# Minibinder mutants against a secondary thiamine-phosphate synthase enzyme

Target, a secondary thiamine-phosphate synthase enzyme from Candidatus Curtissbacteria (possibly one domain of it): MIYKFSIATSKKRELLDITESIAGQVEKSKIKEGTVLVFALHTTCSVIISEVEDNLEKDIISYLETEGPKGPFRHSHGNLKVHDKLHVNQSHTPAHLMSATIGQSQVIPVSGGKLLLGTWQRICLLELDGPRIRKVVVQVLR

Starting design, a 67-residue minibinder: DVPFGDLTDEEREAIRRLLALIRREGAGEHLYLVLFFRSDGDSVELYVWVNKNGRVTRVRRRVRKKQ

This is the structural model for those sequences.
């Protein structure tokens, strides 16, 4: 069973806790035992498992901005001008490289009709090139 | 569901930004999730149904208290 929804992100980079949205889809599926694939249909955001805490979000983003990919880059869309008022970044290459390195999916077990997550584990969308509409697929497998 | 008259000013602004993004990206009719933090640290999840005419037809709110 596949469920689709979209997430409107609001910042250039941010960590959004989507755990309850995923849990809601698992509940609708009526599955007791199985697996959930969470998959972002994009090349400039990621899906991670993390603790959700304000300072940790800042530390994650600071790490990516400080230790993440630096130029020069070869990838180009040909036009160097910024045309998108909601998108102030003139290059998307750092977000592509981060997303490719981190990944766009997570697989979570389901047991007893619930996501089998540790106490501090949350399913998060990591926006790397926002604000954007991000499409997320939730696939429930028995 | 949240009656439209019960939406806070912050929620109305979040929905306006969502609709602008939908128009910019040509996203169309869908269920949209909007997440933000209130100043008290609570997280708000809005589930926003948008029809093919770009109008909001249903809103559902989930608030999680800061722990």
């Amino acid at each position: 069973m596949i469920y689709k929804f979209s997430i409107a992100t609001s910042k250039k980079r941010e960590l959004l806790d989507i755990t309850e949205s995923i849990a809601g889809q698992v509940e609708k599926s009526k599955i007791k035992e199985g697996t959930v694939l969470v998959f972002a249909l994009h090349t400039t955001c990621s899906v991670i498992i993390s603790e959700v805490e304000d300072n940790l979000e800042k530390d994650i983003i600071s790490y990516l901005e400080t230790e993440g990919p630096k130029g020069p880059f070869r990838h180009s869309h040909g036009n160097l001008k910024v045309h998108d008022k909601l998108h102030v970044n003139q290059s998307h290459t750092p977000a592509h490289l981060m997303s490719a390195t981190i990944g766009q999916s997570q697989v979570i077990p389901v047991s007893g009709g619930k996501l089998l997550l540790g106490t501090w584990q949350r399913i998060c969308l990591l926006e790397l090139d926002g604000p954007r509409i991000r499409k997320v697929v939730v696939q429930v497998l028995r | 569901d949240v009656p439209f008259g019960d939406l806070t000013d912050e929620e109305r602004e979040a929905i306006r930004r969502l609709l602008a993004l939908i128009r910019r990206e040509g996203a169309g009719e869908h269920l949209y999730l909007v997440l933000f933090f209130r100043s008290d640290g609570d997280s708000v999840e809005l589930y926003v149904w948008v029809n093919k005419n770009g109008r909001v037809t249903r809103v559902r709110r989930r608030v999680r208290k800061k722990q």

The site combined target strand residues (including S6 to A8, L16, D17, I133 and K135), a loop carrying P131 and R132, and helix residues E20, S21 and D54. In the starting design, the binder's first strand paired with the target backbone at S6 and A8, while its first helix lay against target P131 to I133. Its second and third strands reached target D17, E20 and S21.

All structures and binding effects here were computed rather than measured, and may not hold in an experiment.

## A27P

The thing to know about A27P is that it left predicted binding about where it was. Neither alanine nor proline at this binder loop position kept in touch with the target. Nearby, binder E25 traded its contacts with target I133 for a salt bridge to K135, and binder R24 lost its hydrogen bond to the target P131 backbone. These shifts may have offset one another, and the starting design was retained.

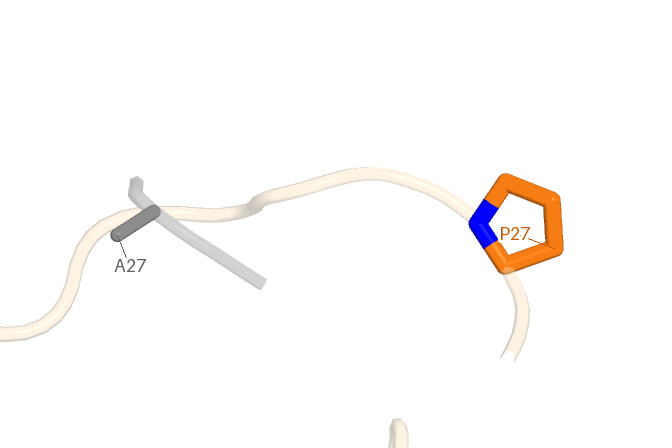
A27P with the old binder laid onto the new pose, old side chain gray and new orange; target residues, blue in close-ups, are too distant to appear here. The close-ups each come from a single predicted structure, whose polar contacts are dashed; only those that persist from model to model count as bonds in the text.

## L31V

L31V, applied to the starting design, yielded a tighter predicted binder. In the binder's first strand, L31 had made a backbone hydrogen bond with target S6, whereas valine only grazed that residue. Binder H30 also came away from target F5. Valine generally suits a β-strand, which may have helped, but the contacts did not explain the gain. This mutant became the best design so far.

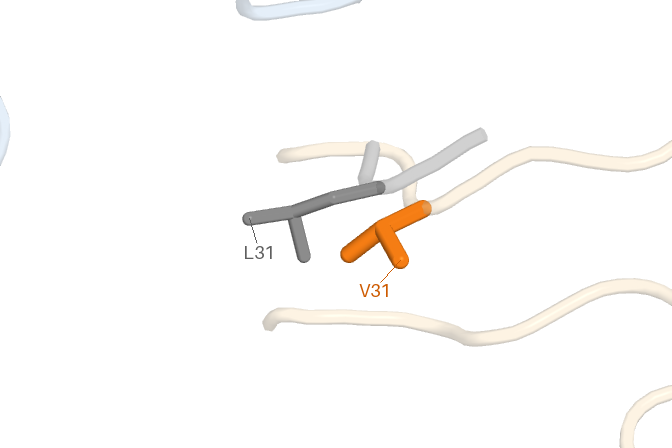
L31V, with no target residue near enough to draw.

## L21R

For L21R, the predicted call was much weaker binding. Leucine in the binder's first helix had rested against target P131, R132 and I133, and with arginine the binder could not be placed reliably. A long, charged side chain probably suited neither the nonpolar proline and isoleucine nor the positive arginine between them. L21 was kept.

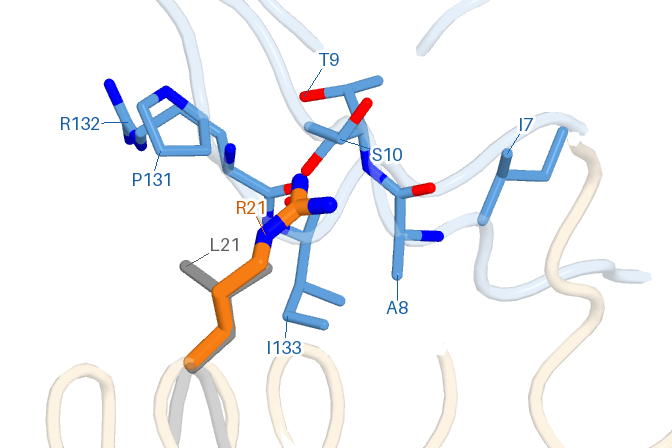
L21R laid onto the earlier design's pose, with target I7 to S10 and P131 to I133.

## R64D

Adding R64D was expected to make little difference to binding. Arginine in the binder's third strand had formed a salt bridge with target D17 and leaned on E20, but also sat near the like charge of target R122. Aspartate merely brushed target E20. Relief from the repulsion may have balanced the lost bridge, and the mutation was not carried forward.

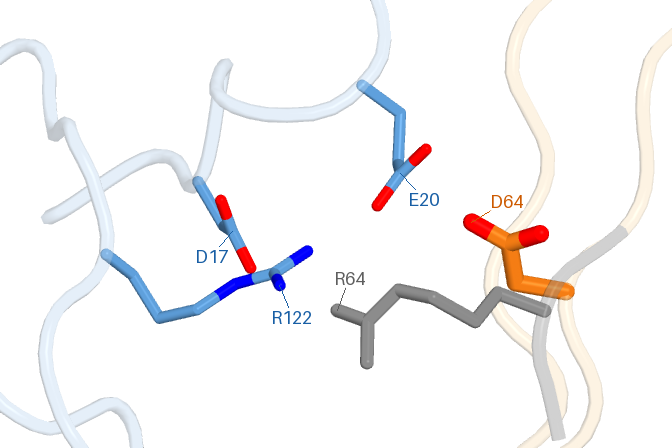
R64D with target D17, E20 and R122.

## L21W

L21W in the binder was predicted to give a far poorer binder than the best design so far. Leucine's fit against target P131, R132 and I133 gave way to an uncertain binding arrangement. Since tryptophan is also hydrophobic, this suggested that the size and shape of the helix side chain mattered too. The mutant was set aside.

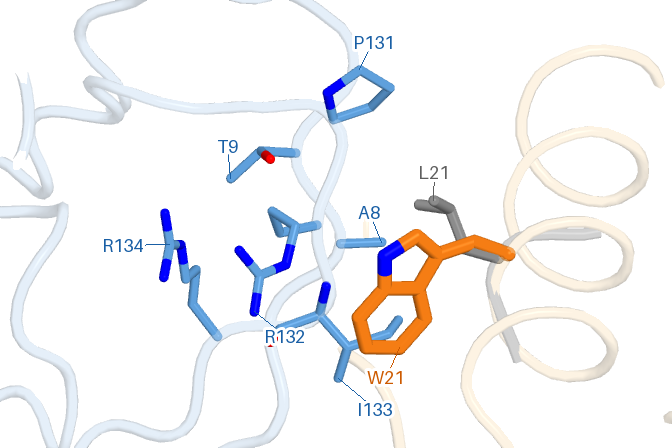
L21W laid onto the earlier design's pose, with target A8, T9 and P131 to R134.

## L33R

The main point about L33R is that it greatly weakened the modelled interaction. L33, in the binder's first strand, had made backbone hydrogen bonds with target S6 and A8 and nestled against I7. With arginine, no dependable complex emerged. Arginine has the same backbone groups, so the likely trouble was a bulky, charged side chain beside a nonpolar part of the target. Leucine stayed.

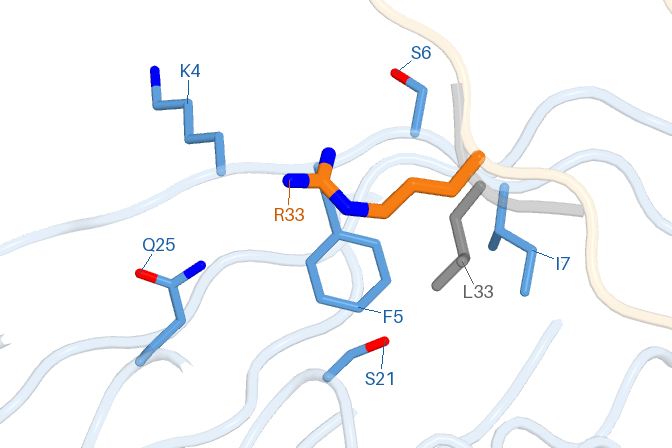
L33R with target K4 to I7, S21 and Q25.

## W49Y

W49Y, applied to the best design so far, yielded a roughly equivalent predicted binder. Neither aromatic side chain at this position in the binder's second strand made lasting contact with the target. A salt bridge appeared between binder R62 and target E20 without a clear benefit, and the mutation was not kept.

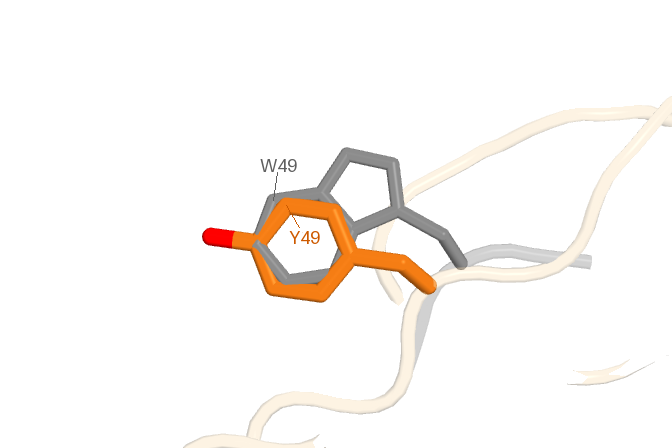
W49Y, with no target residue close enough to show.

## E25S

The prediction for E25S was reduced binding. Glutamate in the binder's first helix had lain against target R132 and I133, forming a salt bridge with the former and a hydrogen bond to the backbone of the latter. The serine mutant could not be positioned with confidence. Serine was probably too short to cover this surface, and E25 remained.

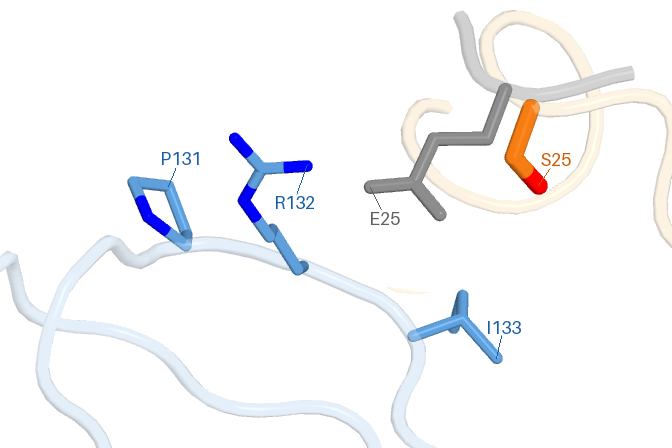
E25S with target P131, R132 and I133.

## F37K

Adding F37K was expected to make binding much tighter. Phenylalanine in the binder's first strand had only skimmed target D54, whereas lysine formed a salt bridge with it. An aromatic ring offers a carboxylate little, so the flexible, positive side chain probably supplied a partner that this acidic spot had lacked. F37K joined L31V in the best design so far.

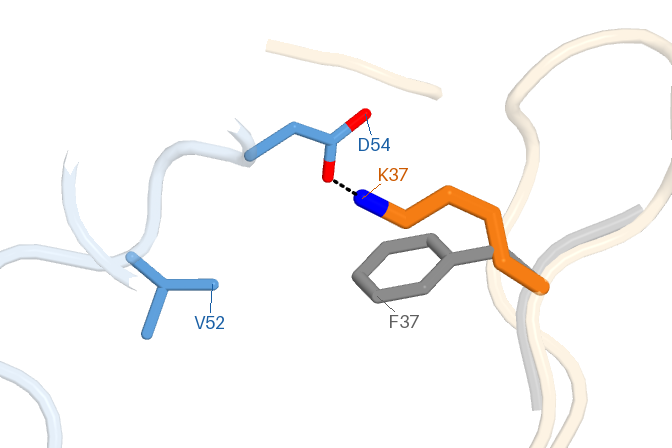
F37K with target V52 and D54.

## E25I/H30S

With E25I/H30S, the binder was predicted to be on par with the best design so far. In the helix, isoleucine still lay against target I133, but gave up glutamate's hydrogen bond to that backbone and its packing and salt bridge with target R132. In the first strand, serine touched target S6 as lightly as histidine had. Binder Y47 gained contact with target F5, while binder R24 lost its hydrogen bond to target P131.

Set beside E25S, this hinted that enough bulk at binder position 25 could stand in for charge, although isoleucine was not tested alone. Neither mutation was kept.

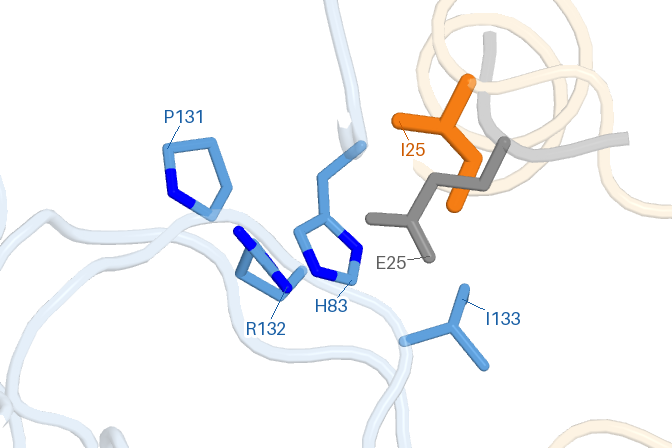
E25I with target H83 and P131 to I133.

## E25W/L33S

The thing to know about E25W/L33S is that it sharply weakened the predicted interaction. Tryptophan in the binder helix rested on target L86, R132 and I133 but lacked glutamate's salt bridge and hydrogen bond. Serine in the first strand preserved leucine's backbone pairing with target S6 and A8 and still met I7, though presumably with less nonpolar surface. Binder R24 lost its hydrogen bond to target P131, and binder L35 left target L16. The loss could not be assigned to either mutation alone, and both were dropped.

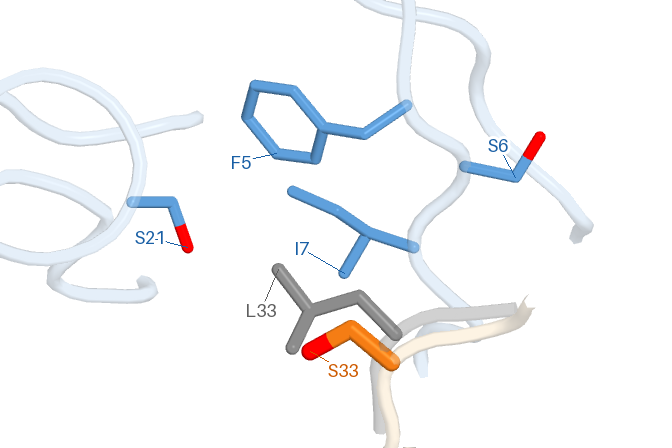
L33S with target F5, S6, I7 and S21.

## L21E

L21E, applied to the best design so far, yielded a much looser binder in the prediction. Glutamate in the binder helix kept leucine's contact with target I133 but lost P131 and R132. Together with the arginine and tryptophan mutants, this suggested a patch that preferred a medium-sized hydrophobic side chain to either charge or a large ring. L21 again stayed.

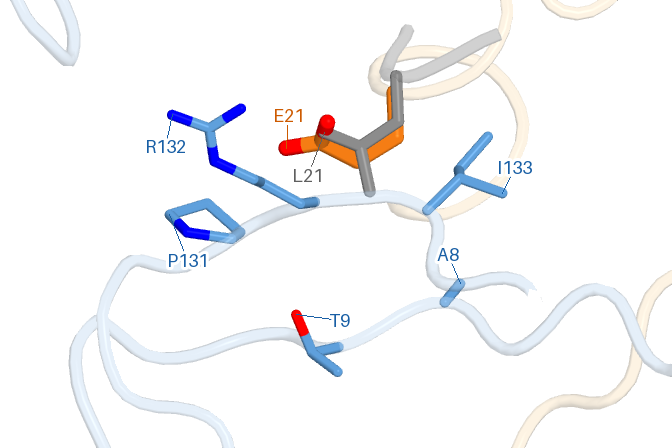
L21E with target A8, T9 and P131 to I133.

## H30D/R62N

For H30D/R62N, the predicted call was enhanced binding. Where histidine in the binder's first strand had hardly reached target S6, aspartate hydrogen-bonded to it and formed a salt bridge with target K135. In the third strand, arginine's hydrogen bond to the target E20 backbone disappeared, and asparagine made no stable contact. The aspartate contacts offered a plausible explanation, but neither mutation was isolated. Both were carried forward with L31V and F37K.

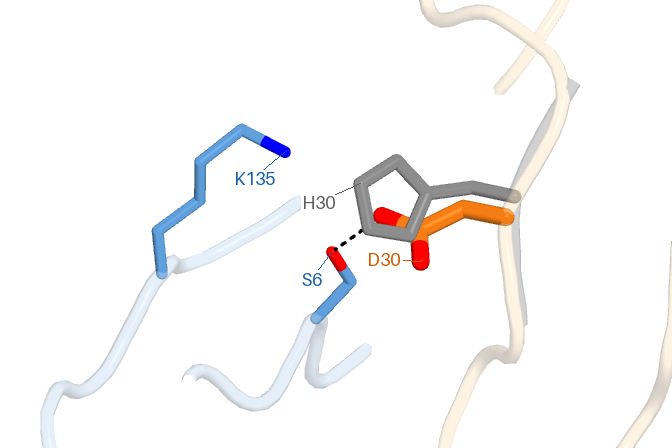
H30D with target S6 and K135.

## A20K/Q67R

Adding A20K/Q67R was expected to leave binding much the same. Position 20 in the binder helix had no regular target partner as alanine or lysine. At the binder's C-terminus, arginine grazed target W120, where glutamine had made no persistent contact, and binder R64 settled against target E20. The new charges were probably too peripheral to matter, and neither was retained.

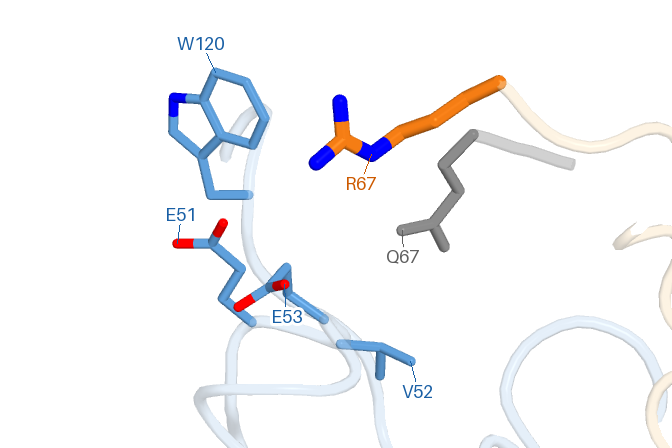
Q67R with target E51, V52, E53 and W120.

## W49Y on the H30D/L31V/F37K/R62N background

W49Y in this later binder was again computed to be level with the best design so far. As before, neither tryptophan nor tyrosine in the second strand engaged the target consistently. The intervening mutations had apparently given this position no new role, so W49 remained.

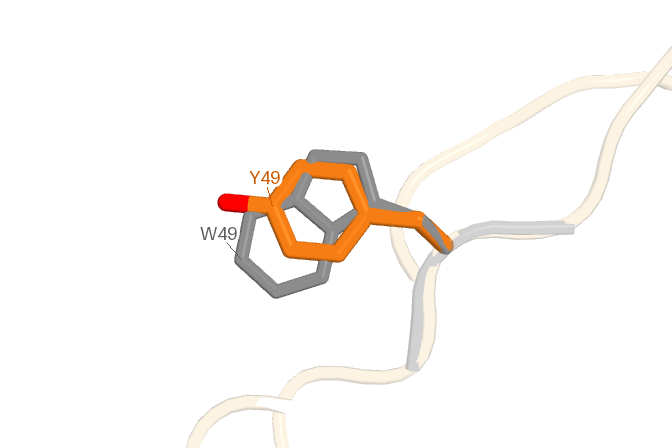
W49Y in the later design, with no target residue near enough to draw.

## V34I

The point to note about V34I is that it left the strength of the modelled interaction essentially alone. Valine in the binder's first strand had just reached target A8, and isoleucine held no lasting contact. Binder E45 gained a hydrogen bond to target S21, while binder R64 switched its salt bridge from target D17 to E20. This looked like an exchange of comparable polar contacts, and the mutation was not adopted.

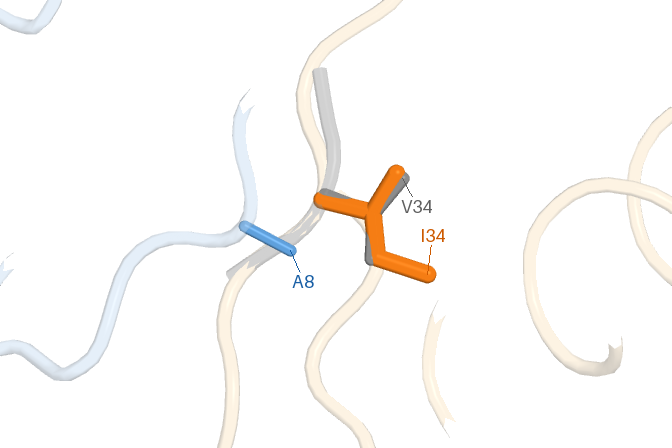
V34I with target A8.

## P3E

P3E, applied to the best design so far, yielded similar predicted affinity. This loop position near the binder's N-terminus had no sustained target contact as proline or glutamate, so the added charge presumably found no partner. P3 was kept.

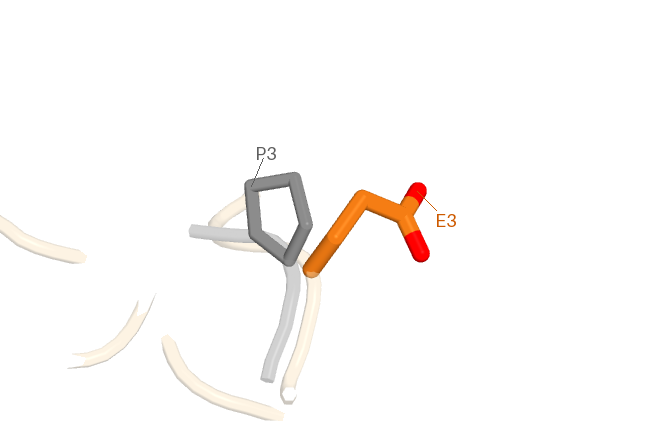
P3E, with no target residue close enough to appear.

## L18R

The prediction for L18R was greatly reduced binding. Leucine in the binder's first helix had made only glancing contact with target A8 and I133. Arginine pressed against target A8 and hydrogen-bonded to its backbone, and binder I22 also met that residue. However, binder R24 lost its hydrogen bond to target P131, and binder D30 lost its links to target S6 and K135. Accommodating a long, charged side chain may have shifted the binder at a cost greater than the local gain. The mutant was dropped.

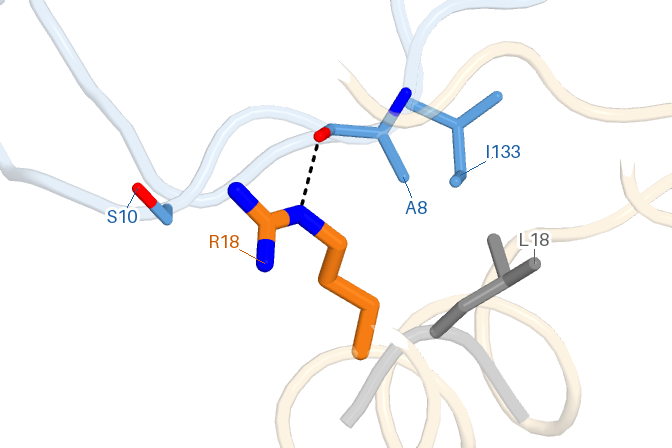
L18R with target A8, S10 and I133.

## D9E

Adding D9E was expected to make binding no different. The mutation lengthened a side chain in the binder's first helix while preserving its charge, and neither version had a consistent target contact. It was not carried forward.

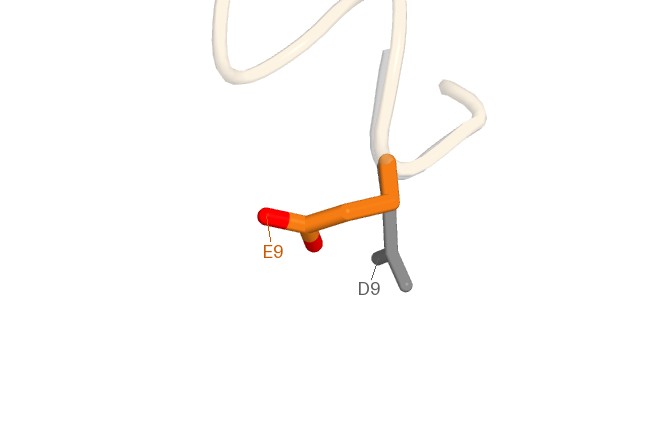
D9E, with no target residue within drawing range.

## H30D/L31V/F37K/R62N

The best design overall carried H30D/L31V/F37K/R62N. It was predicted to bind far better than the starting design, and its interface was modelled with confidence.

Final sequence: DVPFGDLTDEEREAIRRLLALIRREGAGEDVYLVLFKRSDGDSVELYVWVNKNGRVTRVRRNVRKKQ

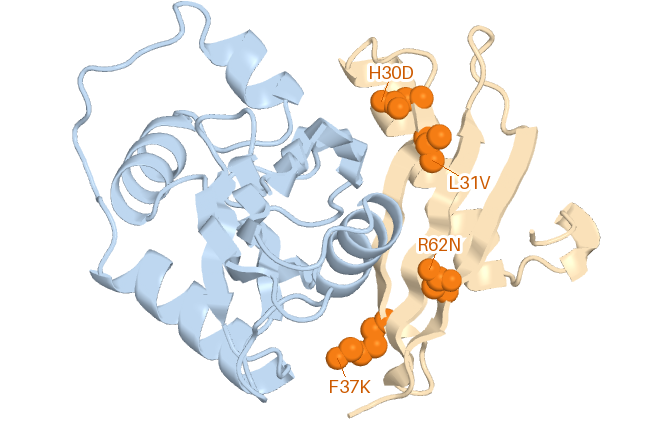
The whole final complex, target pale blue and binder pale orange, with side chains that differ from the start as orange spheres.

## What this target wants from a binder

The predictions favored a binder strand paired with the target backbone at S6 and A8, supported by nonpolar packing: binder L33 on target I7, binder Y32 on target S6 and I133, and binder L35 on target L16. In the binder helix, they favored leucine at position 21 against target P131 to I133, with a side chain at binder position 25 large enough to reach target I133. Glutamate served there, and isoleucine was tolerated alongside H30S.

Along the paired strand, the predictions favored complementary charges, most clearly binder K37 opposite target D54. Binder D30 opposite target K135 was also favored, though only tested with R62N, as was valine at binder position 31. The final interface also held hydrogen bonds from binder R24 and Y47 to target P131 and S21, respectively, and an apparently dispensable salt bridge from binder R64 to target D17.

The changes to avoid, according to the predictions, were charge or a large ring at binder position 21, arginine at 18 or 33, serine at 25, and the E25W/L33S combination. Mutations confined to positions away from the target offered no clear predicted gain.